# Shaping a minibinder against a RelE/ParE family toxin

The site on this bacterial RelE/ParE family toxin, part of a type II toxin-antitoxin system, posed a mixed chemical problem. Nonpolar side chains lay among acidic ones and beside an exposed strand, so a binder had to cover oily surface while accommodating charges and backbone groups that would otherwise pair with water. All structures and outcomes here were computed, not measured.

Target sequence: MSHRVYIRPEAEQDIEDAAAWYTQQRPGLGQAFLDEVVKSFEQIAEEPRLYPIVHRDTRRALINRFPFGVFYRIEPDFIVIVAVMHGSRDPQRWKQRT

Starting binder, 83 residues: NEDEDDPNFQAYLIIIKIMAKNLIRILEKSKLTKKVKKLIKDIKKFIKELKKALKSEDYSEKRVEKAKKKLKKKQKIAKKLLQ

Predicted starting complex, target first:
């Protein structure tokens, strides 16, 4: 099975928006968030079936130290990141992308 | 083969692009000296290069490593300018 990680445009925007918000809160916080996002993607690529399914075939991996989830699906040849969202956001915001 | 052998190249280029955009936001909040403005223009050019590589799906370990080095250099210059 493929462990290649592909980031959908919507998830890219999620990550960019969160990083910008954290940068406004404190120097270096946006960079710290992005570092943890990369670590999460690497962990998902390494063990894609470790994390629980939360809706249909969409799984959620929690980002270390930040209250965000990485929502992804396993495709035959790759892993697609569909959303990166704060845990307090309405679940429909990522569910409608599945 | 260079096209799909490494599982994370597309993701790394995207994150590097986001980090570059975030660096611009930091610099734009500072005093916009001539050197800061020049660095912002340089980072915008770098972002265009990343967008082109992503659009053409021309990924490789060499491209990712080169992009990491370029970003690190720009971050280092920014750190000095913002002191």
């Amino acid at each position: 099975m493929s462990h290649r990680v592909y980031i959908r445009p919507e998830a890219e925007q999620d990550i960019e928006d969160a990083a910008a918000w954290y940068t406004q809160q404190r120097p270096g916080l946006g960079q710290a968030f992005l570092d943890e996002v990369v670590k999460s993607f690497e962990q998902i690529a390494e063990e894609p079936r470790l994390y629980p399914i939360v809706h249909r075939d969409t799984r959620r991996a929690l980002i270390n130290r930040f209250p965000f989830g990485v929502f992804y699906r396993i495709e035959p040849d790759f892993i697609v990141i569909v959303a990166v969202m704060h845990g307090s956001r309405d679940p429909q915001r990522w569910k409608q992308r599945t | 083969n260079e096209d799909e052998d490494d599982p994370n190249f597309q993701a790394y280029l995207i994150i590097i692009k986001i980090m570059a955009k975030n660096l611009i936001r930091i610099l734009e909040k500072s005093k916009l000296t001539k050197k800061v403005k020049k660095l912002i223009k340089d980072i915008k050019k770098f972002i265009k290069e990343l967008k082109k590589a992503l659009k053409s799906e021309d990924y490789s370990e060499k491209r990712v490593e080169k992009a990491k080095k370029k970003l690190k250099k720009k971050q280092k210059i920014a750190k000095k300018l913002l002191q």

Each variant was made from the current lead, initially the starting binder, and compared with it. Residues belong to the binder unless marked as the target's.

## 1. Positions 12 and 15

The first variant put phenylalanine in place of Tyr12, which hydrogen-bonded to target Glu42, and alanine in place of Ile15, which lay against target Ile15, Val38 and Phe41. It was a far poorer predicted binder. Phe12 met target Val38, which Ala15 only grazed. Losing either the hydroxyl or the nonpolar bulk from the binder's first helix could have been responsible.

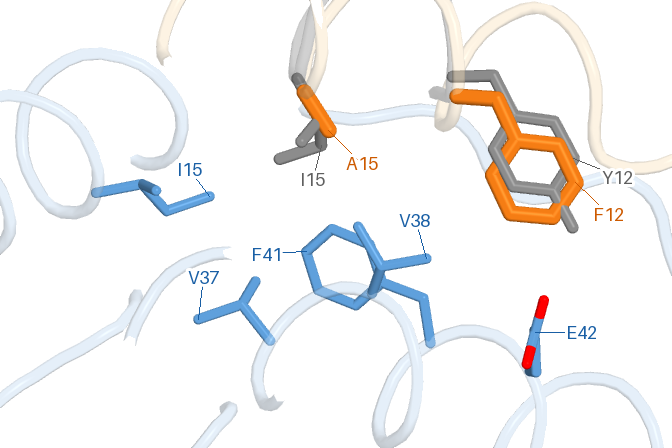
Alanine in place of Ile15 and phenylalanine in place of Tyr12, with old side chains gray, new ones orange and target residues, including Val38, Phe41 and Glu42, blue. In every panel, a dashed line is a polar contact in that particular model; the discussion ignores those that don't recur across predictions.

## 2. Positions 18 and 75

Ile18, on the first helix, touched target Ile15, Glu16 and Leu34, while Gln75, on the third, hydrogen-bonded to target Gln31. Asparagine in place of Ile18 with serine in place of Gln75 came out behind in the prediction. Asn18 no longer reached target Ile15, and Ser75 had no lasting contact. A polar amide probably suited the nonpolar patch poorly.

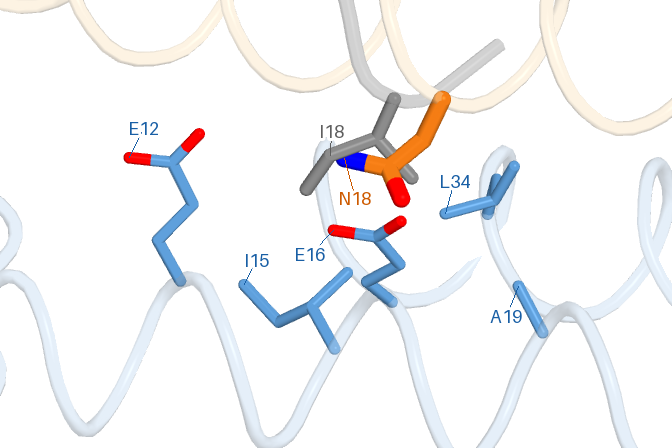
Asparagine in place of Ile18, near target Ile15, Glu16 and Leu34.

## 3. Positions 18 and 21

Threonine in place of Ile18, over that same patch, came with arginine in place of Lys21, a salt-bridge partner of target Glu16. The pair was expected to hurt greatly. Arg21 kept the bridge, whereas Thr18 lost target Ile15, suggesting that the smaller, more polar threonine was the costlier replacement.

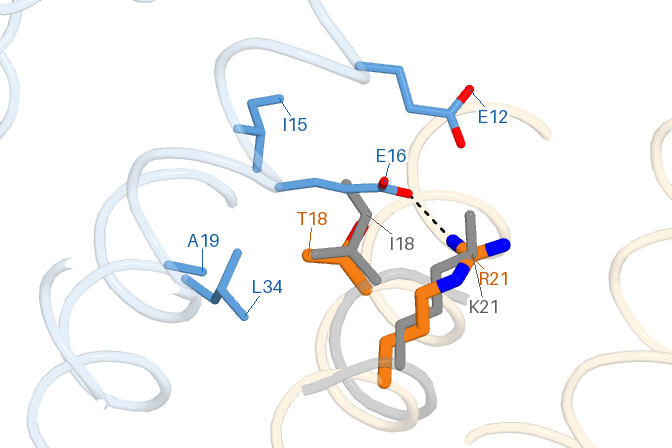
Threonine in place of Ile18 and arginine in place of Lys21, near target Ile15 and Glu16.

## 4. Positions 14 and 25

This variant carried tyrosine in place of Ile14, which touched target Ile7 and Glu12, and lysine in place of Arg25, which bridged to target Glu16 and rested on target Ala20. It fell far behind in the prediction. The complex could not be modelled reliably, so contacts offered no explanation, though the ring may have been too bulky.

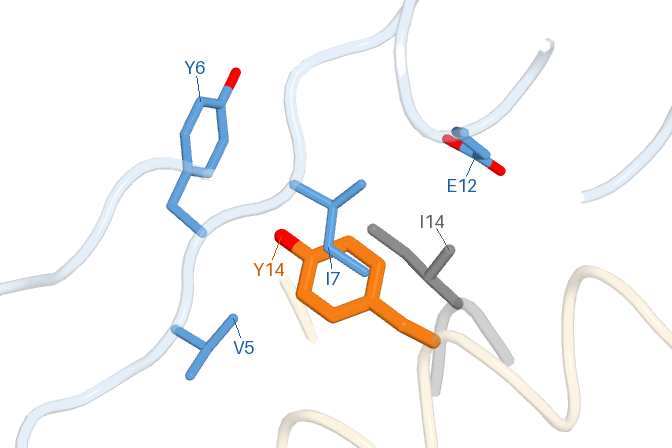
Tyrosine in place of Ile14, near target Ile7 and Glu12.

## 5. Positions 10 and 21

Gln10, early in the first helix, lay against target Tyr6 and hydrogen-bonded to the backbone of target Ile7; Lys21 paired with target Glu16. Phenylalanine in place of Gln10 with arginine in place of Lys21 left predicted binding about level, and the current lead stayed. Phe10 kept only the contact with target Tyr6, while Arg21 bridged to target Glu12 and Glu16. Gains and losses may have cancelled.

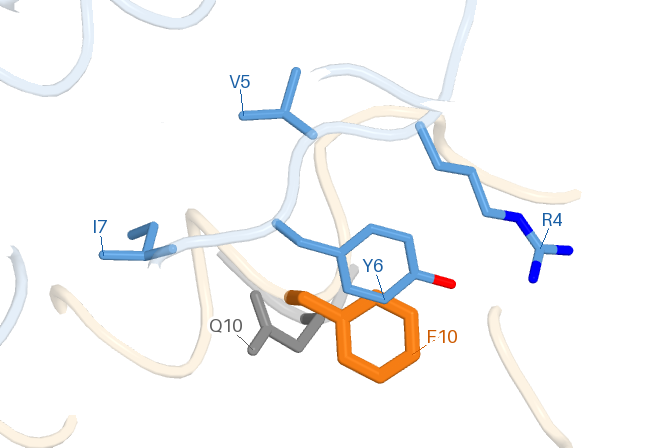
Phenylalanine in place of Gln10, near target Tyr6 and Ile7.

## 6. Positions 8 and 18

Tyrosine in place of Asn8, a loop residue touching target Val5, accompanied valine in place of Ile18, which spanned target Ile15, Glu16 and Leu34. The result was a poorer predicted binder. Tyr8 still met target Val5, but Pro7 lost its backbone hydrogen bond there. Val18 fell short of target Ile15, suggesting that reach mattered as well as nonpolar character.

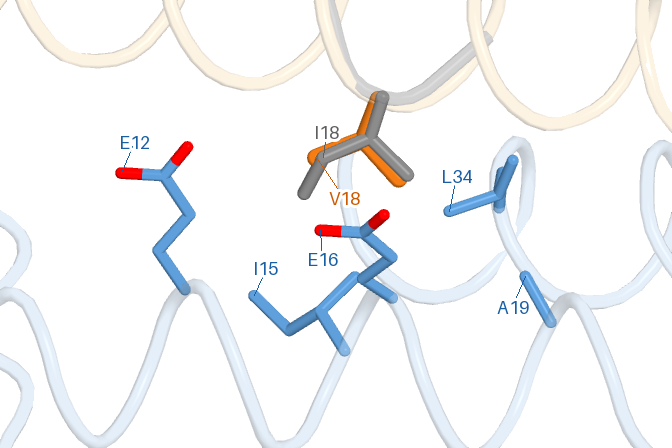
Valine in place of Ile18, near target Ile15 and Leu34.

## 7. Positions 12 and 25

Leucine in place of Tyr12 and aspartate in place of Arg25 altered partners of target Glu42 and Glu16, respectively. The prediction put this variant behind. Leu12 found no stable contact, and Asp25 only brushed target Ala20. The lost polar interactions, or a new negative charge near an acidic surface, could have accounted for this.

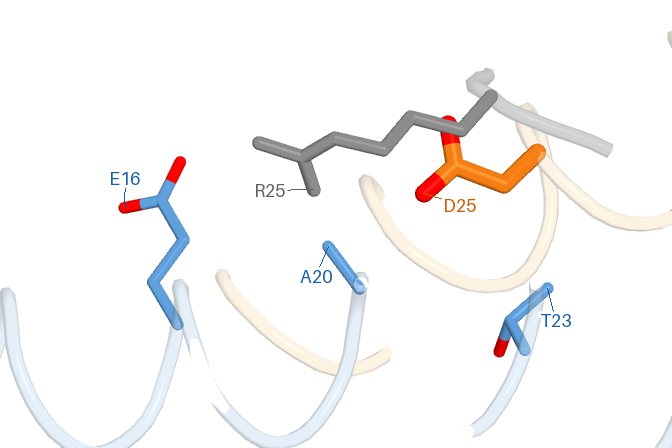
Aspartate in place of Arg25, near target Glu16 and Ala20.

## 8. Positions 21 and 25

Both Lys21 and Arg25 formed salt bridges with target Glu16. Histidine in place of Lys21 with lysine in place of Arg25 made a much poorer predicted binder. His21 hardly reached that glutamate, and Lys25 merely skimmed target Ala20. Histidine is short and mostly neutral, and leaving the carboxylate without either partner was the likely cost.

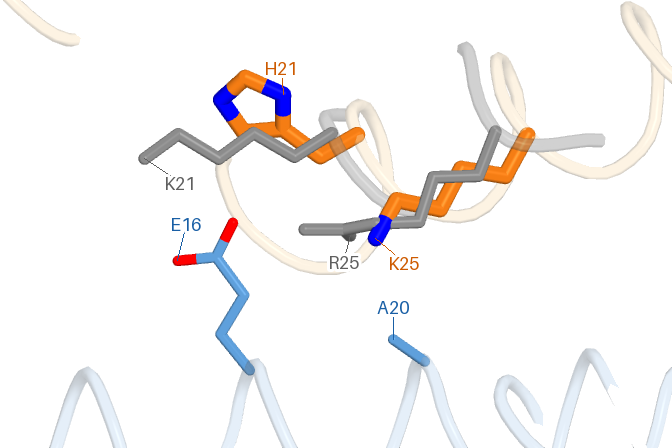
Lysine in place of Arg25 and histidine in place of Lys21, near target Glu16 and Ala20.

## 9. Positions 17 and 19

Midway along the first helix, Lys17 bridged to target Glu12 and Met19 rested on target Leu34. Tyrosine in place of Lys17 with histidine in place of Met19 was expected to hurt badly. His19 kept the old contact and hydrogen-bonded to target Gln31, but Tyr17 scarcely met target Glu12. The new bond apparently could not offset the missing charge pair.

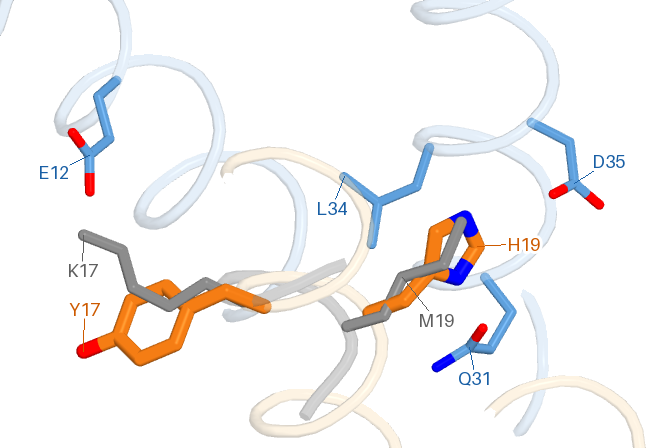
Histidine in place of Met19 and tyrosine in place of Lys17, near target Glu12, Gln31 and Leu34.

## 10. Positions 7 and 11

Pro7, in the loop, touched target Arg4 and shared a backbone hydrogen bond with target Val5; Ala11 sat on target Val5 and Ile7. Asparagine in place of Pro7 with proline in place of Ala11 came out ahead in the prediction and became the current lead. Asn7 only grazed target Arg4, and Pro11 kept alanine's partners, so these contacts did not explain the gain. Proline may have steadied the start of the helix, but neither replacement was tested alone.

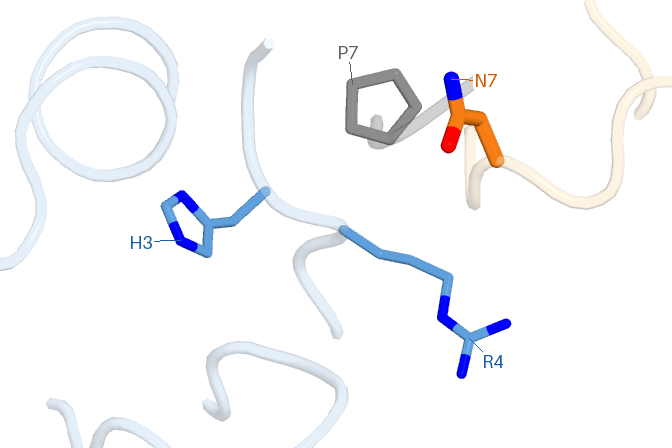
Asparagine in place of Pro7, near target His3 and Arg4.

## 11. Positions 17 and 25

Tryptophan in place of Lys17 and valine in place of Arg25 changed residues that bridged to target Glu12 and Glu16, respectively. This was a far poorer predicted binder. Trp17 made only glancing contact with target Glu12, as did Val25 with target Thr23. Removing positive charge opposite the acidic helix was the probable cause.

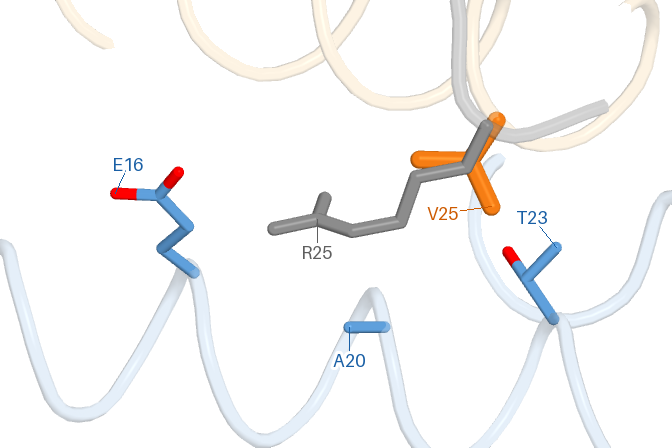
Valine in place of Arg25, near target Glu16, Ala20 and Thr23.

## 12. Positions 7 and 15

Glutamate in place of Asn7, which brushed target Arg4, came with phenylalanine in place of Ile15, then touching target Ile15, Leu34 and Val38. Together they were expected to hurt. Yet Glu7 settled against target Arg4, and Phe15 added target Val37 and Phe41. The contacts left the loss unexplained; the rigid ring may have fitted awkwardly.

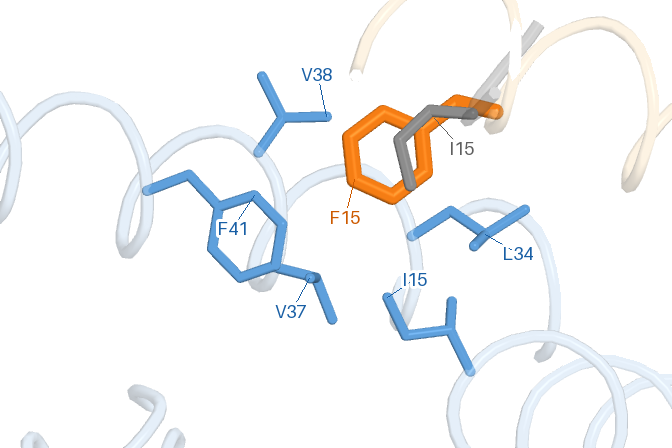
Phenylalanine in place of binder Ile15, near target Leu34, Val37, Val38 and Phe41.

## 13. Positions 8 and 14

In the current lead, Asn8 touched target Arg4, and Ile14 touched target Ile7 and Glu12. Leucine in place of Asn8 with valine in place of Ile14 gave a better predicted binder, and both were carried forward. Leu8 nestled among target Val5, Phe41, Glu42 and Ala45, Val14 kept isoleucine's partners, and Asn7 gained a hydrogen bond to target Ser2. Burying more nonpolar surface plausibly helped, although leucine's share was not isolated.

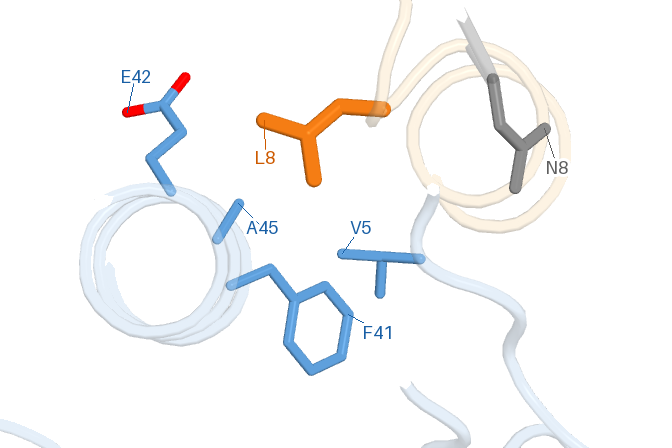
Leucine in place of Asn8, with the old binder laid onto the new pose, near target Val5, Phe41, Glu42 and Ala45.

## 14. Positions 22 and 75

Asn22 hydrogen-bonded to target Thr23, and Gln75 to target Gln31. With glutamine in place of Asn22 and leucine in place of Gln75, the prediction hardly moved, and neither was kept. Gln22 preserved its bond and added target Ala19 and Ala20, perhaps balancing the disengaged Leu75 and a lost Arg25 salt bridge.

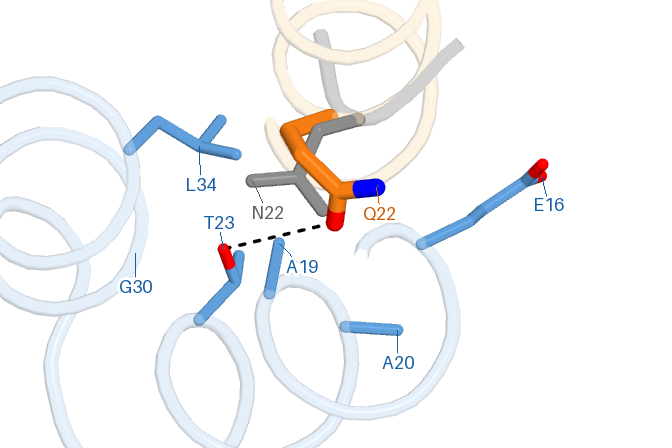
Glutamine in place of Asn22, near target Ala19, Ala20 and Thr23.

## 15. Positions 22 and 25

Isoleucine in place of Asn22 and lysine in place of Arg25 altered polar partners of target Thr23 and Glu16. The variant roughly tied in the prediction and was set aside. Ile22 covered target Ala19, Ala20 and Thr23, while Lys25 touched only target Ala20. Nonpolar contact may have compensated for the missing hydrogen bond and salt bridge.

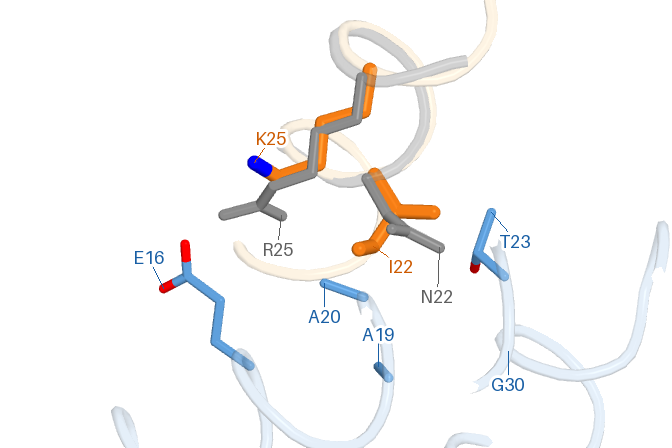
Isoleucine in place of Asn22 and lysine in place of Arg25, near target Glu16, Ala20 and Thr23.

## 16. Positions 19 and 25

Met19 lay against target Gln31 and Leu34, and Arg25 engaged target Glu16 and Ala20. Isoleucine in place of Met19 with glycine in place of Arg25 was expected neither to help nor to hurt, leaving the current lead unchanged. Ile19 made only faint contacts and Gly25 none that persisted, so neither original side chain seemed essential here.

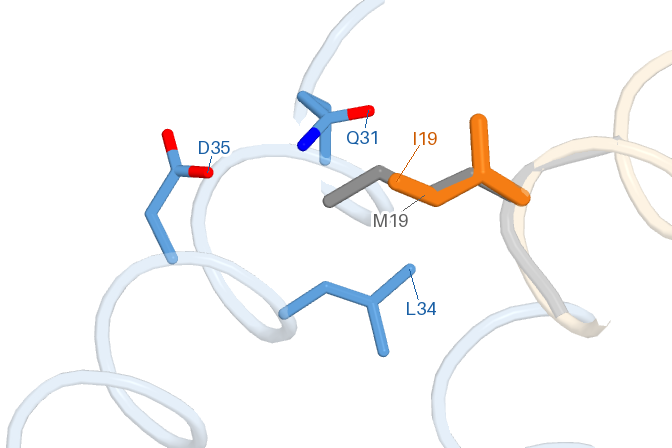
Isoleucine in place of Met19, near target Gln31, Leu34 and Asp35.

## 17. Positions 18 and 22

Leucine in place of Ile18, which touched target Ile15, Glu16 and Leu34, accompanied valine in place of Asn22, which bonded to target Thr23. Predicted binding was similar, and neither was adopted. Val22 still touched target Thr23. Leu18 retained isoleucine's partners, including target Ile15, consistent with a need for nonpolar reach.

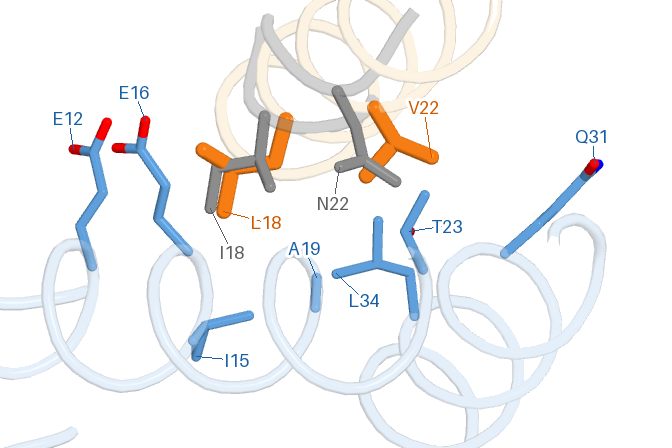
Leucine in place of Ile18 and valine in place of Asn22, near target Ile15, Thr23 and Leu34.

## 18. Positions 7 and 17

Asn7 now lay along target Ser2 through Val5, and Lys17 bridged to target Glu12. Glutamine in place of Asn7 with arginine in place of Lys17 came out about even in the prediction, so the current lead stood. Gln7 kept the hydrogen bonds and added one to the backbone of target His3, while Arg17 preserved the bridge. Conserved chemistry probably explained the tie.

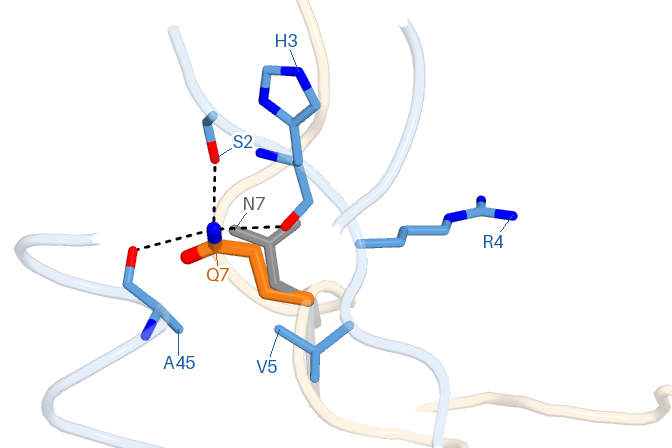
Glutamine in place of Asn7, near target Ser2, His3 and Val5.

## The resulting design

Variant 13 was the best overall and a far better predicted binder than the start, with a confidently modelled interface. It carried Asn7, Leu8, Pro11 and Val14.

Final sequence: NEDEDDNLFQPYLVIIKIMAKNLIRILEKSKLTKKVKKLIKDIKKFIKELKKALKSEDYSEKRVEKAKKKLKKKQKIAKKLLQ

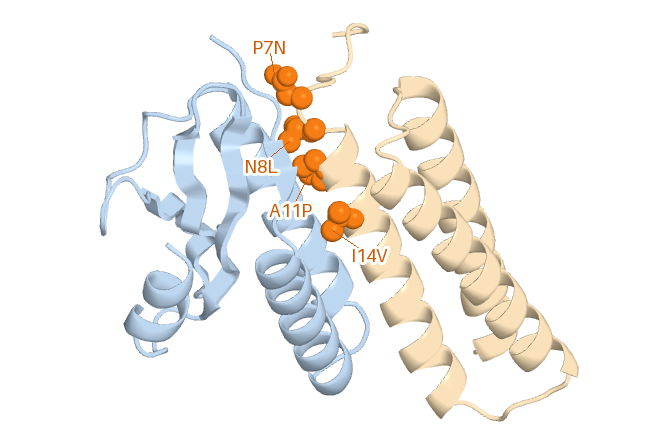
The whole final complex, with the target pale blue, the binder pale orange and side chains that differ from the start as orange spheres.

## What this target wanted

The predictions favored aliphatic side chains of matched size: leucine at 8, proline at 11, valine or isoleucine at 14, isoleucine at 15, and isoleucine or leucine at 18. Beside these, they favored lysine or arginine at 17 and 21, facing target Glu12 and Glu16, an amide at 7 along the target's strand, and possibly Tyr12 for its bond to target Glu42. Positions 19, 22, 25 and 75 tolerated some change in the final background.

Because replacements came in pairs, these assignments remained inferences. On that evidence, the things to avoid were aromatic rings at 14, 15 or 17, small side chains at 15, short or polar ones at 18, loss of positive charge at 17 or 21, and an acid at 25.